# Design review: a minibinder for L-rhamnose mutarotase

The target is L-rhamnose mutarotase from Georgenia faecalis, shown here as what may be one domain: MAGELTAFMYVLEDGAGEEYDARHAQVWPEIVELMRGAGVEWYRLWRRDALVVGLMSSREPFRTTHDFLATHPVQVAWSGTMAHLFRETTDADGAPLVLREVFDLAHP

The starting design is a helical minibinder of 82 residues: GLSREDREAFLEMLRRLYERFKEEGEFDEALGREFKNIVREVVKKYLAKKLPKEKVDEILEAEKRLPAEEFFKFVEEFIEKQ

Predicted starting complex, target first:
Amino acid sequence: MAGELTAFMYVLEDGAGEEYDARHAQVWPEIVELMRGAGVEWYRLWRRDALVVGLMSSREPFRTTHDFLATHPVQVAWSGTMAHLFRETTDADGAPLVLREVFDLAHP
Amino acid sequence: GLSREDREAFLEMLRRLYERFKEEGEFDEALGREFKNIVREVVKKYLAKKLPKEKVDEILEAEKRLPAEEFFKFVEEFIEKQ
């Protein structure tokens, strides 16, 4: 895998999971193209109840890639269609909820 | 003004969003408000960093006055001139 790997999370409103899943079965093609054009090389999301966990790998540092995507008009519009599903998506500084790696078997 | 790239990116978003909302049905008050709310967020998060405050304020004031279809036409024409 090339690029930096970052784990992050979101918290959904209670009961929002089925709609969250359904919307991600129909991600706009423009979003896919935007993410690839921004250098996102690997991106997967998992959900358990209200908890969503994601992993992203990108050519540029996570923060650079995230900031570009988060302000792009297509991304803002896409996120806007789902804004009602989320309870928590950012920390106090407006950054995504990045997860701290606490163990890596390959580098114990 | 906007660069060609920035203008085209915003117009692509605006037109695609409008098309998706039109596919959902007739613009009643609730659907129209949802459309306008999303466009307002894109204006605040994207255009506010690219245009003078006065230009951004013109769009935001139009959002308050115009129903969704008229707002779409206003913003499309406004941005094409930037």
């Amino acid at each position: 895998m090339a690029g930096e790997l970052t784990a992050f999370m979101y918290v959904l409103e209670d009961g929002a999971g089925e709609e969250y899943d359904a919307r991600h079965a129909q991600v706009w093609p423009e979003i896919v193209e935007l993410m690839r054009g921004a250098g996102v090389e690997w991106y997967r999301l998992w959900r358990r109840d209200a908890l969503v966990v994601g992993l992203m790998s990108s050519r540029e540092p996570f923060r650079t890639t995230h900031d570009f995507l988060a302000t792009h008009p297509v991304q803002v519009a896409w996120s806007g269609t789902m804004a009602h599903l989320f309870r928590e998506t950012t920390d106090a500084d407006g950054a995504p909820l990045v997860l701290r790696e606490v163990f890596d078997l390959a580098h114990p | 003004g906007l660069s060609r790239e920035d203008r085209e990116a915003f117009l692509e978003m605006l037109r695609r969003l409008y098309e998706r909302f039109k596919e959902e049905g007739e613009f009643d008050e609730a659907l129209g408000r949802e459309f306008k709310n999303i466009v307002r967020e894109v204006v605040k998060k994207y255009l506010a960093k690219k245009l003078p405050k006065e230009k951004v304020d013109e769009i935001l004031e139009a959002e308050k006055r115009l129903p969704a279809e008229e707002f779409f036409k206003f913003v499309e024409e406004f941005i094409e001139k930037q």

The site centers on a helical stretch of the target that presents the small side chains of P73, V74, V76, A77 and T81, along with the exposed backbone of G80. Nearby lie the target's W28, in a loop, and E30.

From the binder's first helix, M13 rests against P73, V74 and A77, L17 and R20 meet W28, and R16 and R20 form salt bridges with E30. From its second helix, I38, V42, K45 and Y46 line the target between P73 and T81.

All structures and binding outcomes here are computational predictions, with no experimental measurement behind them. Each candidate carries one substitution and is compared with the parent, the best design up to that point.

## Candidate 1: L17M

Binder L17, in the first helix, lies against target W28. The L17M variant is predicted to perform worse than the parent.

No reliable bound structure emerges, so the methionine's contacts are unknown. It is as hydrophobic as leucine but more flexible, and may give the tryptophan ring a less well-defined surface.

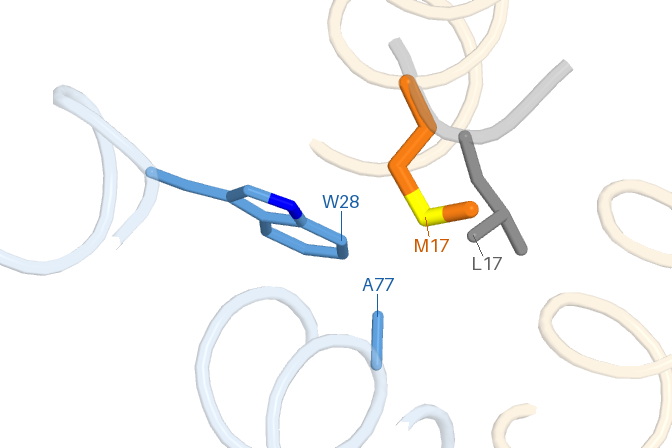
L17M beside target W28 and A77, with the old side chain in gray, the new one in orange and target residues in blue. The close-ups each come from a single predicted structure, whose polar contacts are dashed; only those that persist from model to model count as bonds in the text.

## Candidate 2: Y46E

Binder Y46, in the second helix, sets its ring against target P73. Once Y46E is introduced, the modelled interaction weakens.

The variant's placement on the target is uncertain. Aromatic faces pair well with proline rings, and glutamate probably gives up that pairing while bringing a charge to a nonpolar spot.

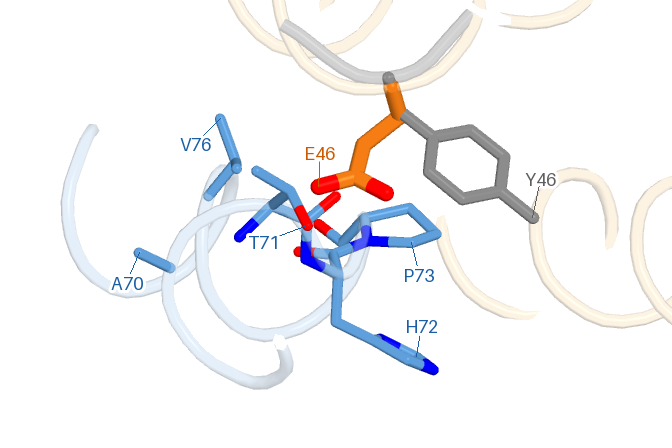
Y46E laid onto the parent's pose, with target A70, T71, H72, P73 and V76.

## Candidate 3: K45N

Binder K45, also in the second helix, leans on target V76. With K45N, the predicted hold on the target is far looser.

The model finds no dependable docking. Lysine can cover a valine with its hydrocarbon stem while keeping its charge in water. Asparagine is shorter, uncharged and less suited to helices, and any of these differences could matter.

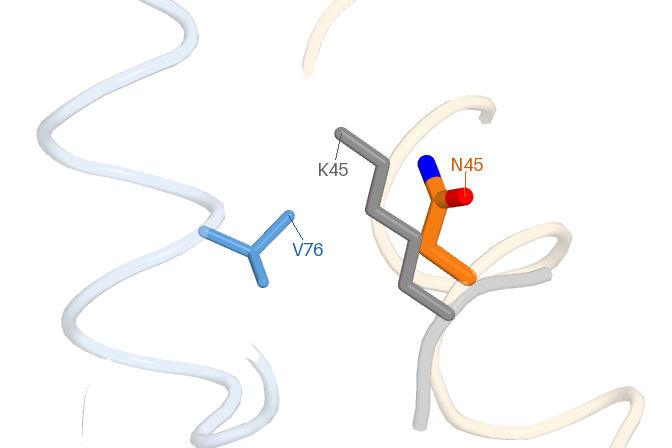
K45N near target V76.

## Candidate 4: V42T

Binder V42 sits mid-interface, against target P73, V76 and A77. Following V42T, the target is expected to be bound far less well than by the parent.

The binding mode is left unresolved. Threonine has nearly the shape of valine, so the likely cost is burying a hydroxyl among nonpolar side chains.

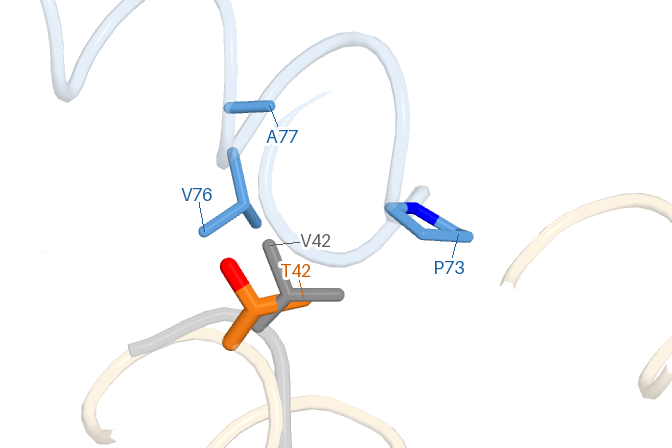
V42T with target P73, V76 and A77.

## Candidate 5: I38H

Binder I38, in the second helix, covers target A77, G80 and T81. The computed binding call for I38H is a large loss.

No trustworthy complex is obtained. Glycine and alanine leave a shallow patch that isoleucine can fill, and a rigid, polar imidazole probably fits it poorly.

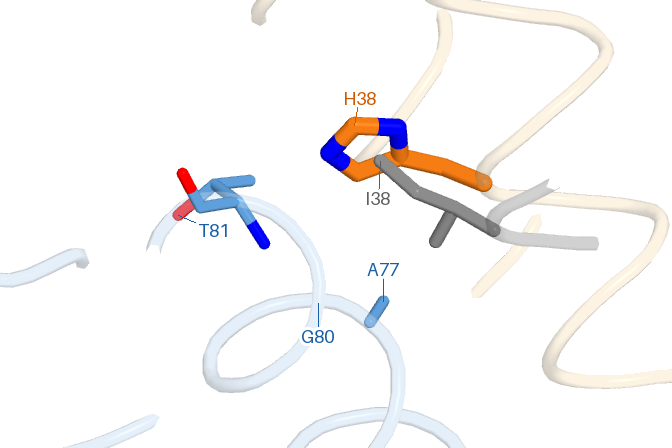
I38H with target A77, G80 and T81.

## Candidate 6: F10K

Binder F10, in the first helix, only grazes target P73. The F10K variant is predicted to perform far worse than the parent.

Its bound position is unclear, and so faint a contact hardly explains the result. F10 may instead support the packing of the binder's own helices, which a charged side chain could disturb.

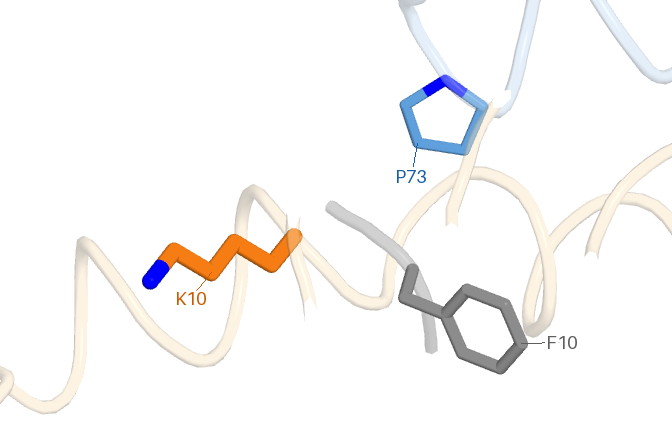
F10K laid onto the parent's pose, near target P73.

## Candidate 7: Y46L

This substitution replaces the binder ring that meets target P73 with a branched aliphatic group. Once Y46L is introduced, the predicted interaction weakens sharply.

The model cannot place this variant with confidence. Leucine is nonpolar and still fares badly, which suggests that the proline calls for a flat aromatic face as well as hydrophobicity.

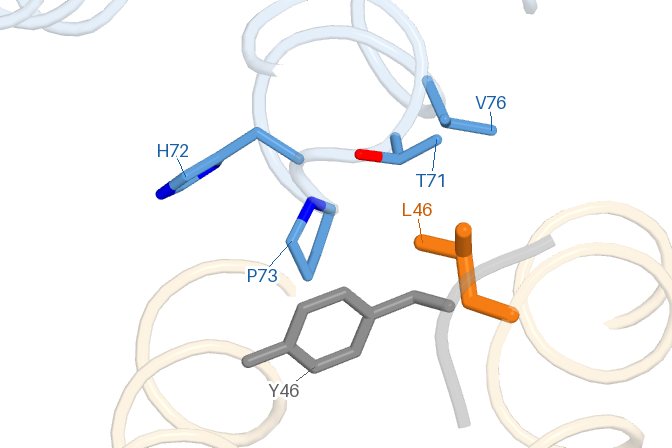
Y46L with target T71, H72, P73 and V76.

## Candidate 8: Y46F

Y46F removes the hydroxyl from the same binder tyrosine, which contacts target P73. The modelled hold on the target is tighter, and this candidate becomes the parent.

F46 keeps the contact with P73. Taken with the glutamate and leucine results, this points to the ring as the useful part. Losing the hydroxyl may spare a polar group from partial burial, though no new contact accounts for the gain.

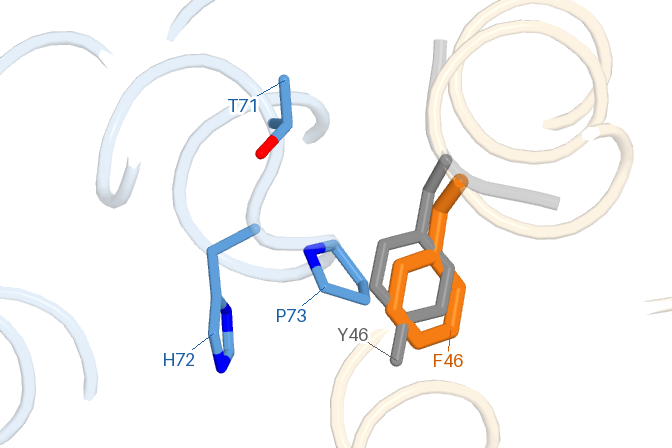
Y46F with target T71, H72 and P73.

## Candidate 9: V42A

V42A trims the binder valine that spans target P73, V76 and A77. The target is expected to be bound less well than by the parent.

A42 reaches only V76. Binder F10 now sits more firmly against P73, but evidently does not make up the difference. Alongside V42T, this suggests that the position needs both nonpolar character and enough bulk.

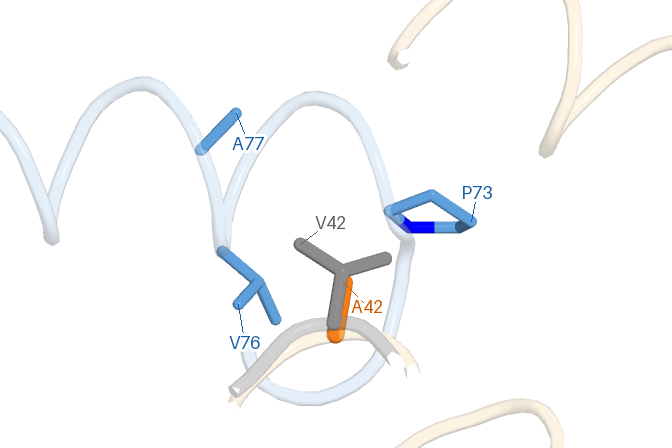
V42A with target P73, V76 and A77.

## Candidate 10: F46K

Binder F46 carries the aromatic contact with target P73. The predicted binding call for F46K is a large loss.

The variant has no well-defined docked position. Lysine's stem apparently cannot stand in for a ring, and charges of both signs have now scored below an aromatic residue here.

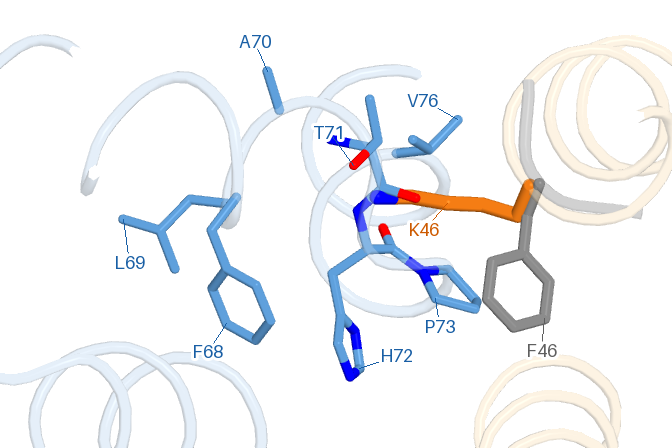
F46K laid onto the parent's pose, with target residues F68 through P73 and V76.

## Candidate 11: N37R

Binder N37, next to I38 in the second helix, makes no lasting contact with the target. The N37R variant is predicted to perform better than the parent, and it takes over that role, carrying Y46F with it.

R37 forms a hydrogen bond to the backbone of target G80. Arginine's length probably lets it reach a carbonyl that asparagine cannot, and glycine has no side chain to obstruct the approach. This adds a polar contact at the edge of the nonpolar patch.

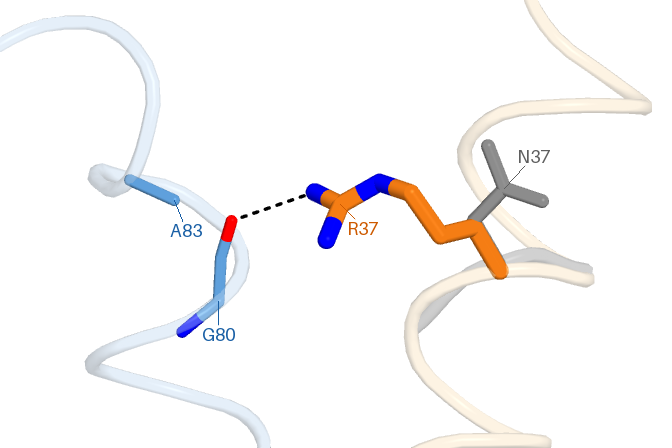
N37R with target G80 and A83.

## Candidate 12: F10W

F10W enlarges the binder ring that brushes target P73. Once it is introduced, the computed interaction weakens greatly.

There is no reliable complex to inspect. Aromatic character alone is evidently insufficient, and the larger indole may crowd the binder's core or the neighboring interface residues.

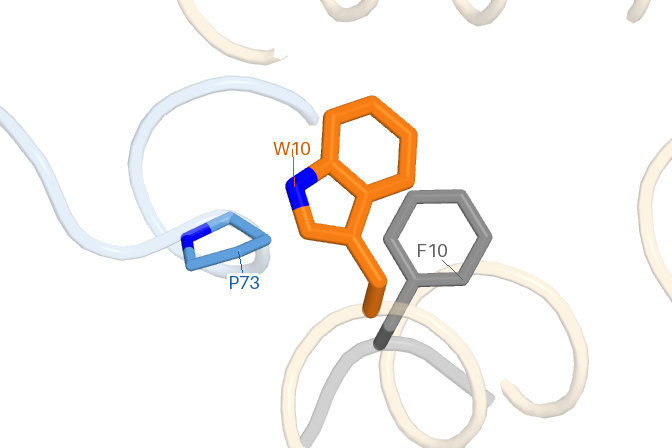
F10W near target P73.

## Candidate 13: I38Y

I38Y puts a large ring in place of the binder isoleucine over target A77, G80 and T81. The predicted hold on the target is far looser.

How the variant would dock remains uncertain. Like histidine, tyrosine is flat and carries a polar group, and it may hold the helices apart where a compact aliphatic residue lets them meet.

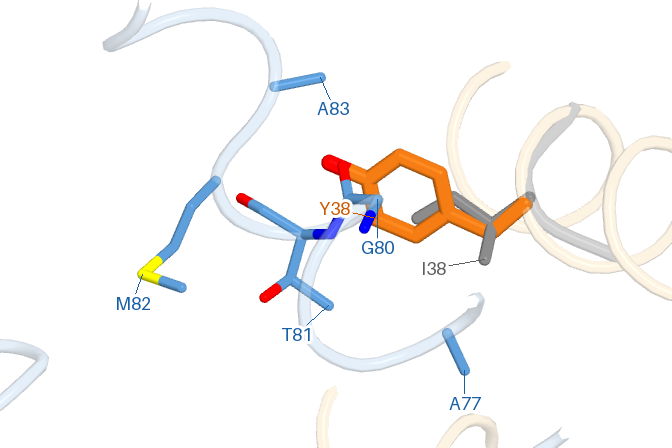
I38Y laid onto the parent's pose, with target A77, G80, T81, M82 and A83.

## Candidate 14: F10Y

F10Y adds only a hydroxyl to the binder phenylalanine at the margin of target P73. The target is expected to be bound far less well than by the parent.

Again the model settles on no convincing arrangement. Lysine, tryptophan and tyrosine all introduce a polar group and extend farther than phenylalanine. A snug, nonpolar environment would explain all three results, although the target contacts do not show one.

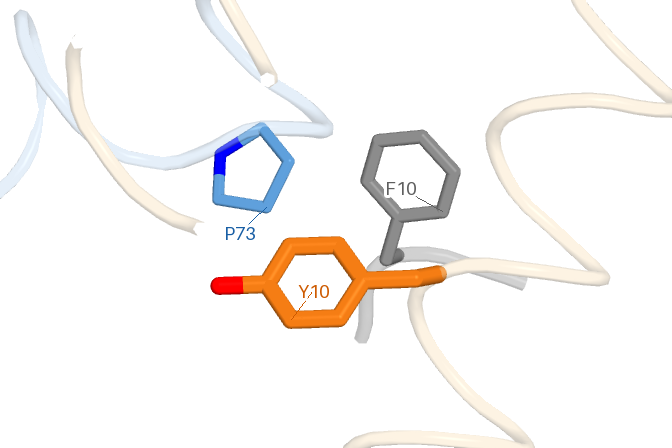
F10Y near target P73.

## Candidate 15: I38H

Histidine again replaces the binder isoleucine facing target A77, G80 and T81, now in a parent carrying Y46F and N37R. The modelled binding call for I38H is a large loss.

As before, no credible bound structure results. The arginine next door does not rescue it, which supports the inference that this patch needs a close aliphatic fit.

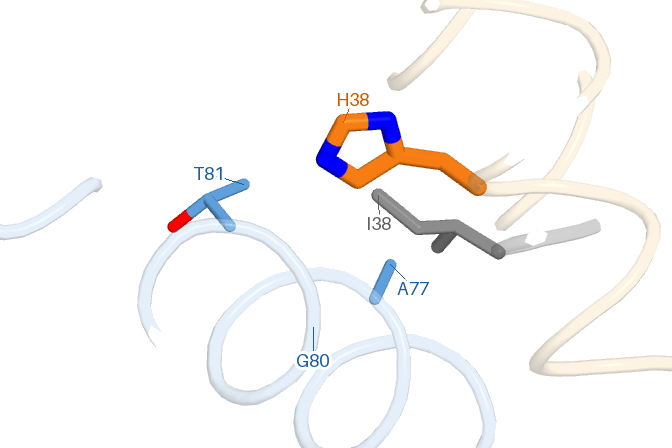
I38H in the current parent, with target A77, G80 and T81.

## Candidate 16: F72Y

Binder F72, in the fourth helix, has no persistent contact with the target. The F72Y variant is predicted to perform far better than the parent and becomes the new parent, retaining Y46F and N37R.

Y72 does not engage the target either, and the differences appear along the binder's first helix. Relative to the parent, L17 regains its contact with target W28 and R20 its salt bridge with target E30, both seen in the starting design. Binder E12 also no longer sits close to the like-charged E30.

The tyrosine may adjust the binder's internal packing and so present the first helix better, but that mechanism is an inference.

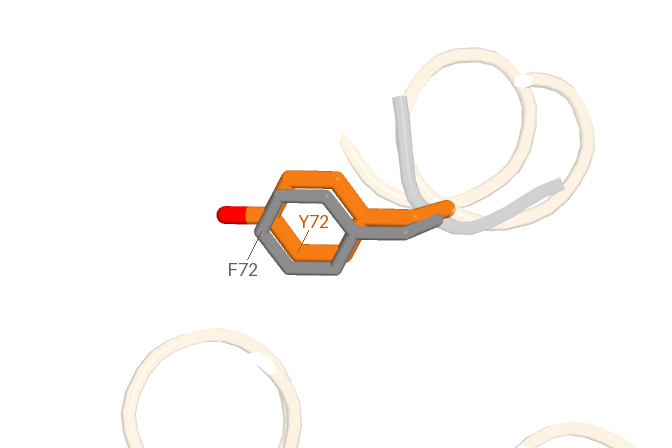
F72Y, with no target residue close enough to be drawn.

## Candidate 17: V42A

The binder valine over target P73, V76 and A77 is shortened again, this time with N37R and F72Y also present. Once V42A is introduced, the predicted interaction weakens sharply.

A42 now only skims V76, while binder F10 again moves into firmer contact with P73. The gains elsewhere apparently cannot compensate for an underfilled center.

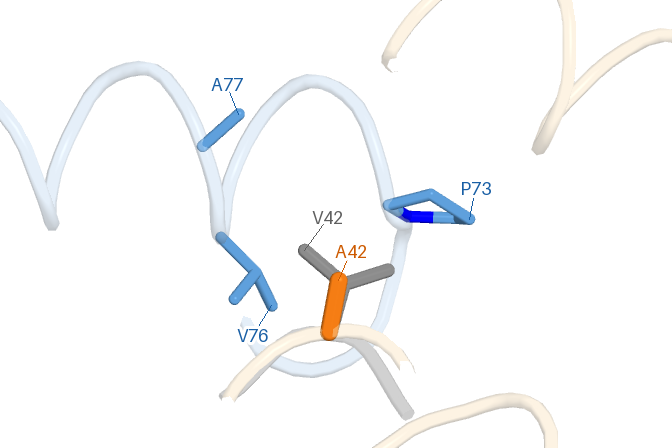
V42A in the current parent, with target P73, V76 and A77.

## Candidate 18: K45L

K45L exchanges the binder lysine lying along target V76 for a purely nonpolar residue. The computed hold on the target is far looser.

L45 still rests against V76, so the contacts do not explain the loss. Since asparagine also fares badly, lysine's length or charge may matter, perhaps partly within the binder itself.

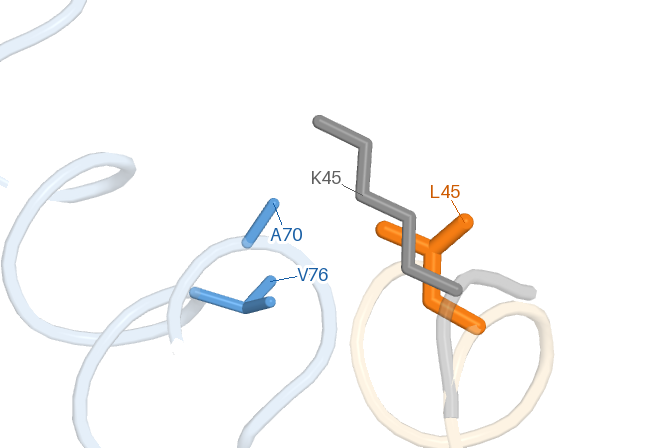
K45L with target A70 and V76.

## The resulting design

The best design is candidate 16, which combines N37R + Y46F + F72Y: GLSREDREAFLEMLRRLYERFKEEGEFDEALGREFKRIVREVVKKFLAKKLPKEKVDEILEAEKRLPAEEFYKFVEEFIEKQ

It is predicted to bind far better than the starting design, and its interface is modelled with confidence.

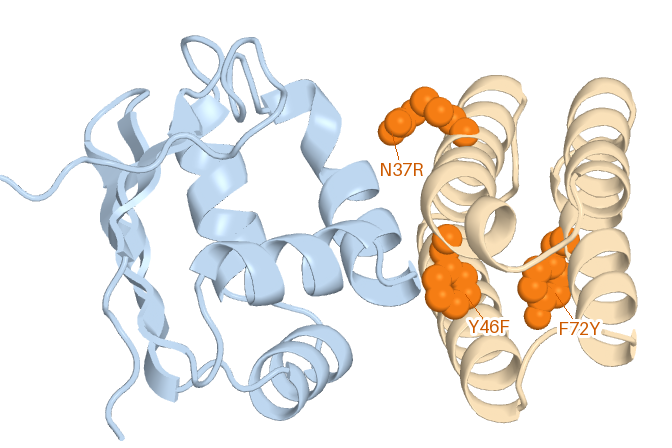
The final complex, with the target in pale blue, the binder in pale orange and the side chains that differ from the start as orange spheres.

## What this target wants from a binder

The predictions favor closely fitted nonpolar side chains along the target helix from P73 to T81. Binder position 38 suits isoleucine over A77, G80 and T81, position 42 suits valine over P73, V76 and A77, and position 46 suits an aromatic ring against P73, preferably phenylalanine. Binder M13 completes this surface but was never varied.

At the edges, the models favor lysine at 45 beside target V76, arginine at 37 reaching the G80 backbone, and leucine over methionine at 17 against W28. Binder R16 and R20 supply salt bridges to target E30, though neither was tested by substitution, and keeping acidic residues away from E30 probably helps. Positions with little or no target contact also count, with phenylalanine preferred at 10 and tyrosine at 72.

The predictions disfavor polar rings at 38, a hydroxyl or a smaller side chain at 42, charged or aliphatic residues at 46, asparagine or leucine at 45, and longer or more polar residues at 10. Even a single hydroxyl shifts predicted binding in either direction, so similar residues should not be treated as interchangeable at this site.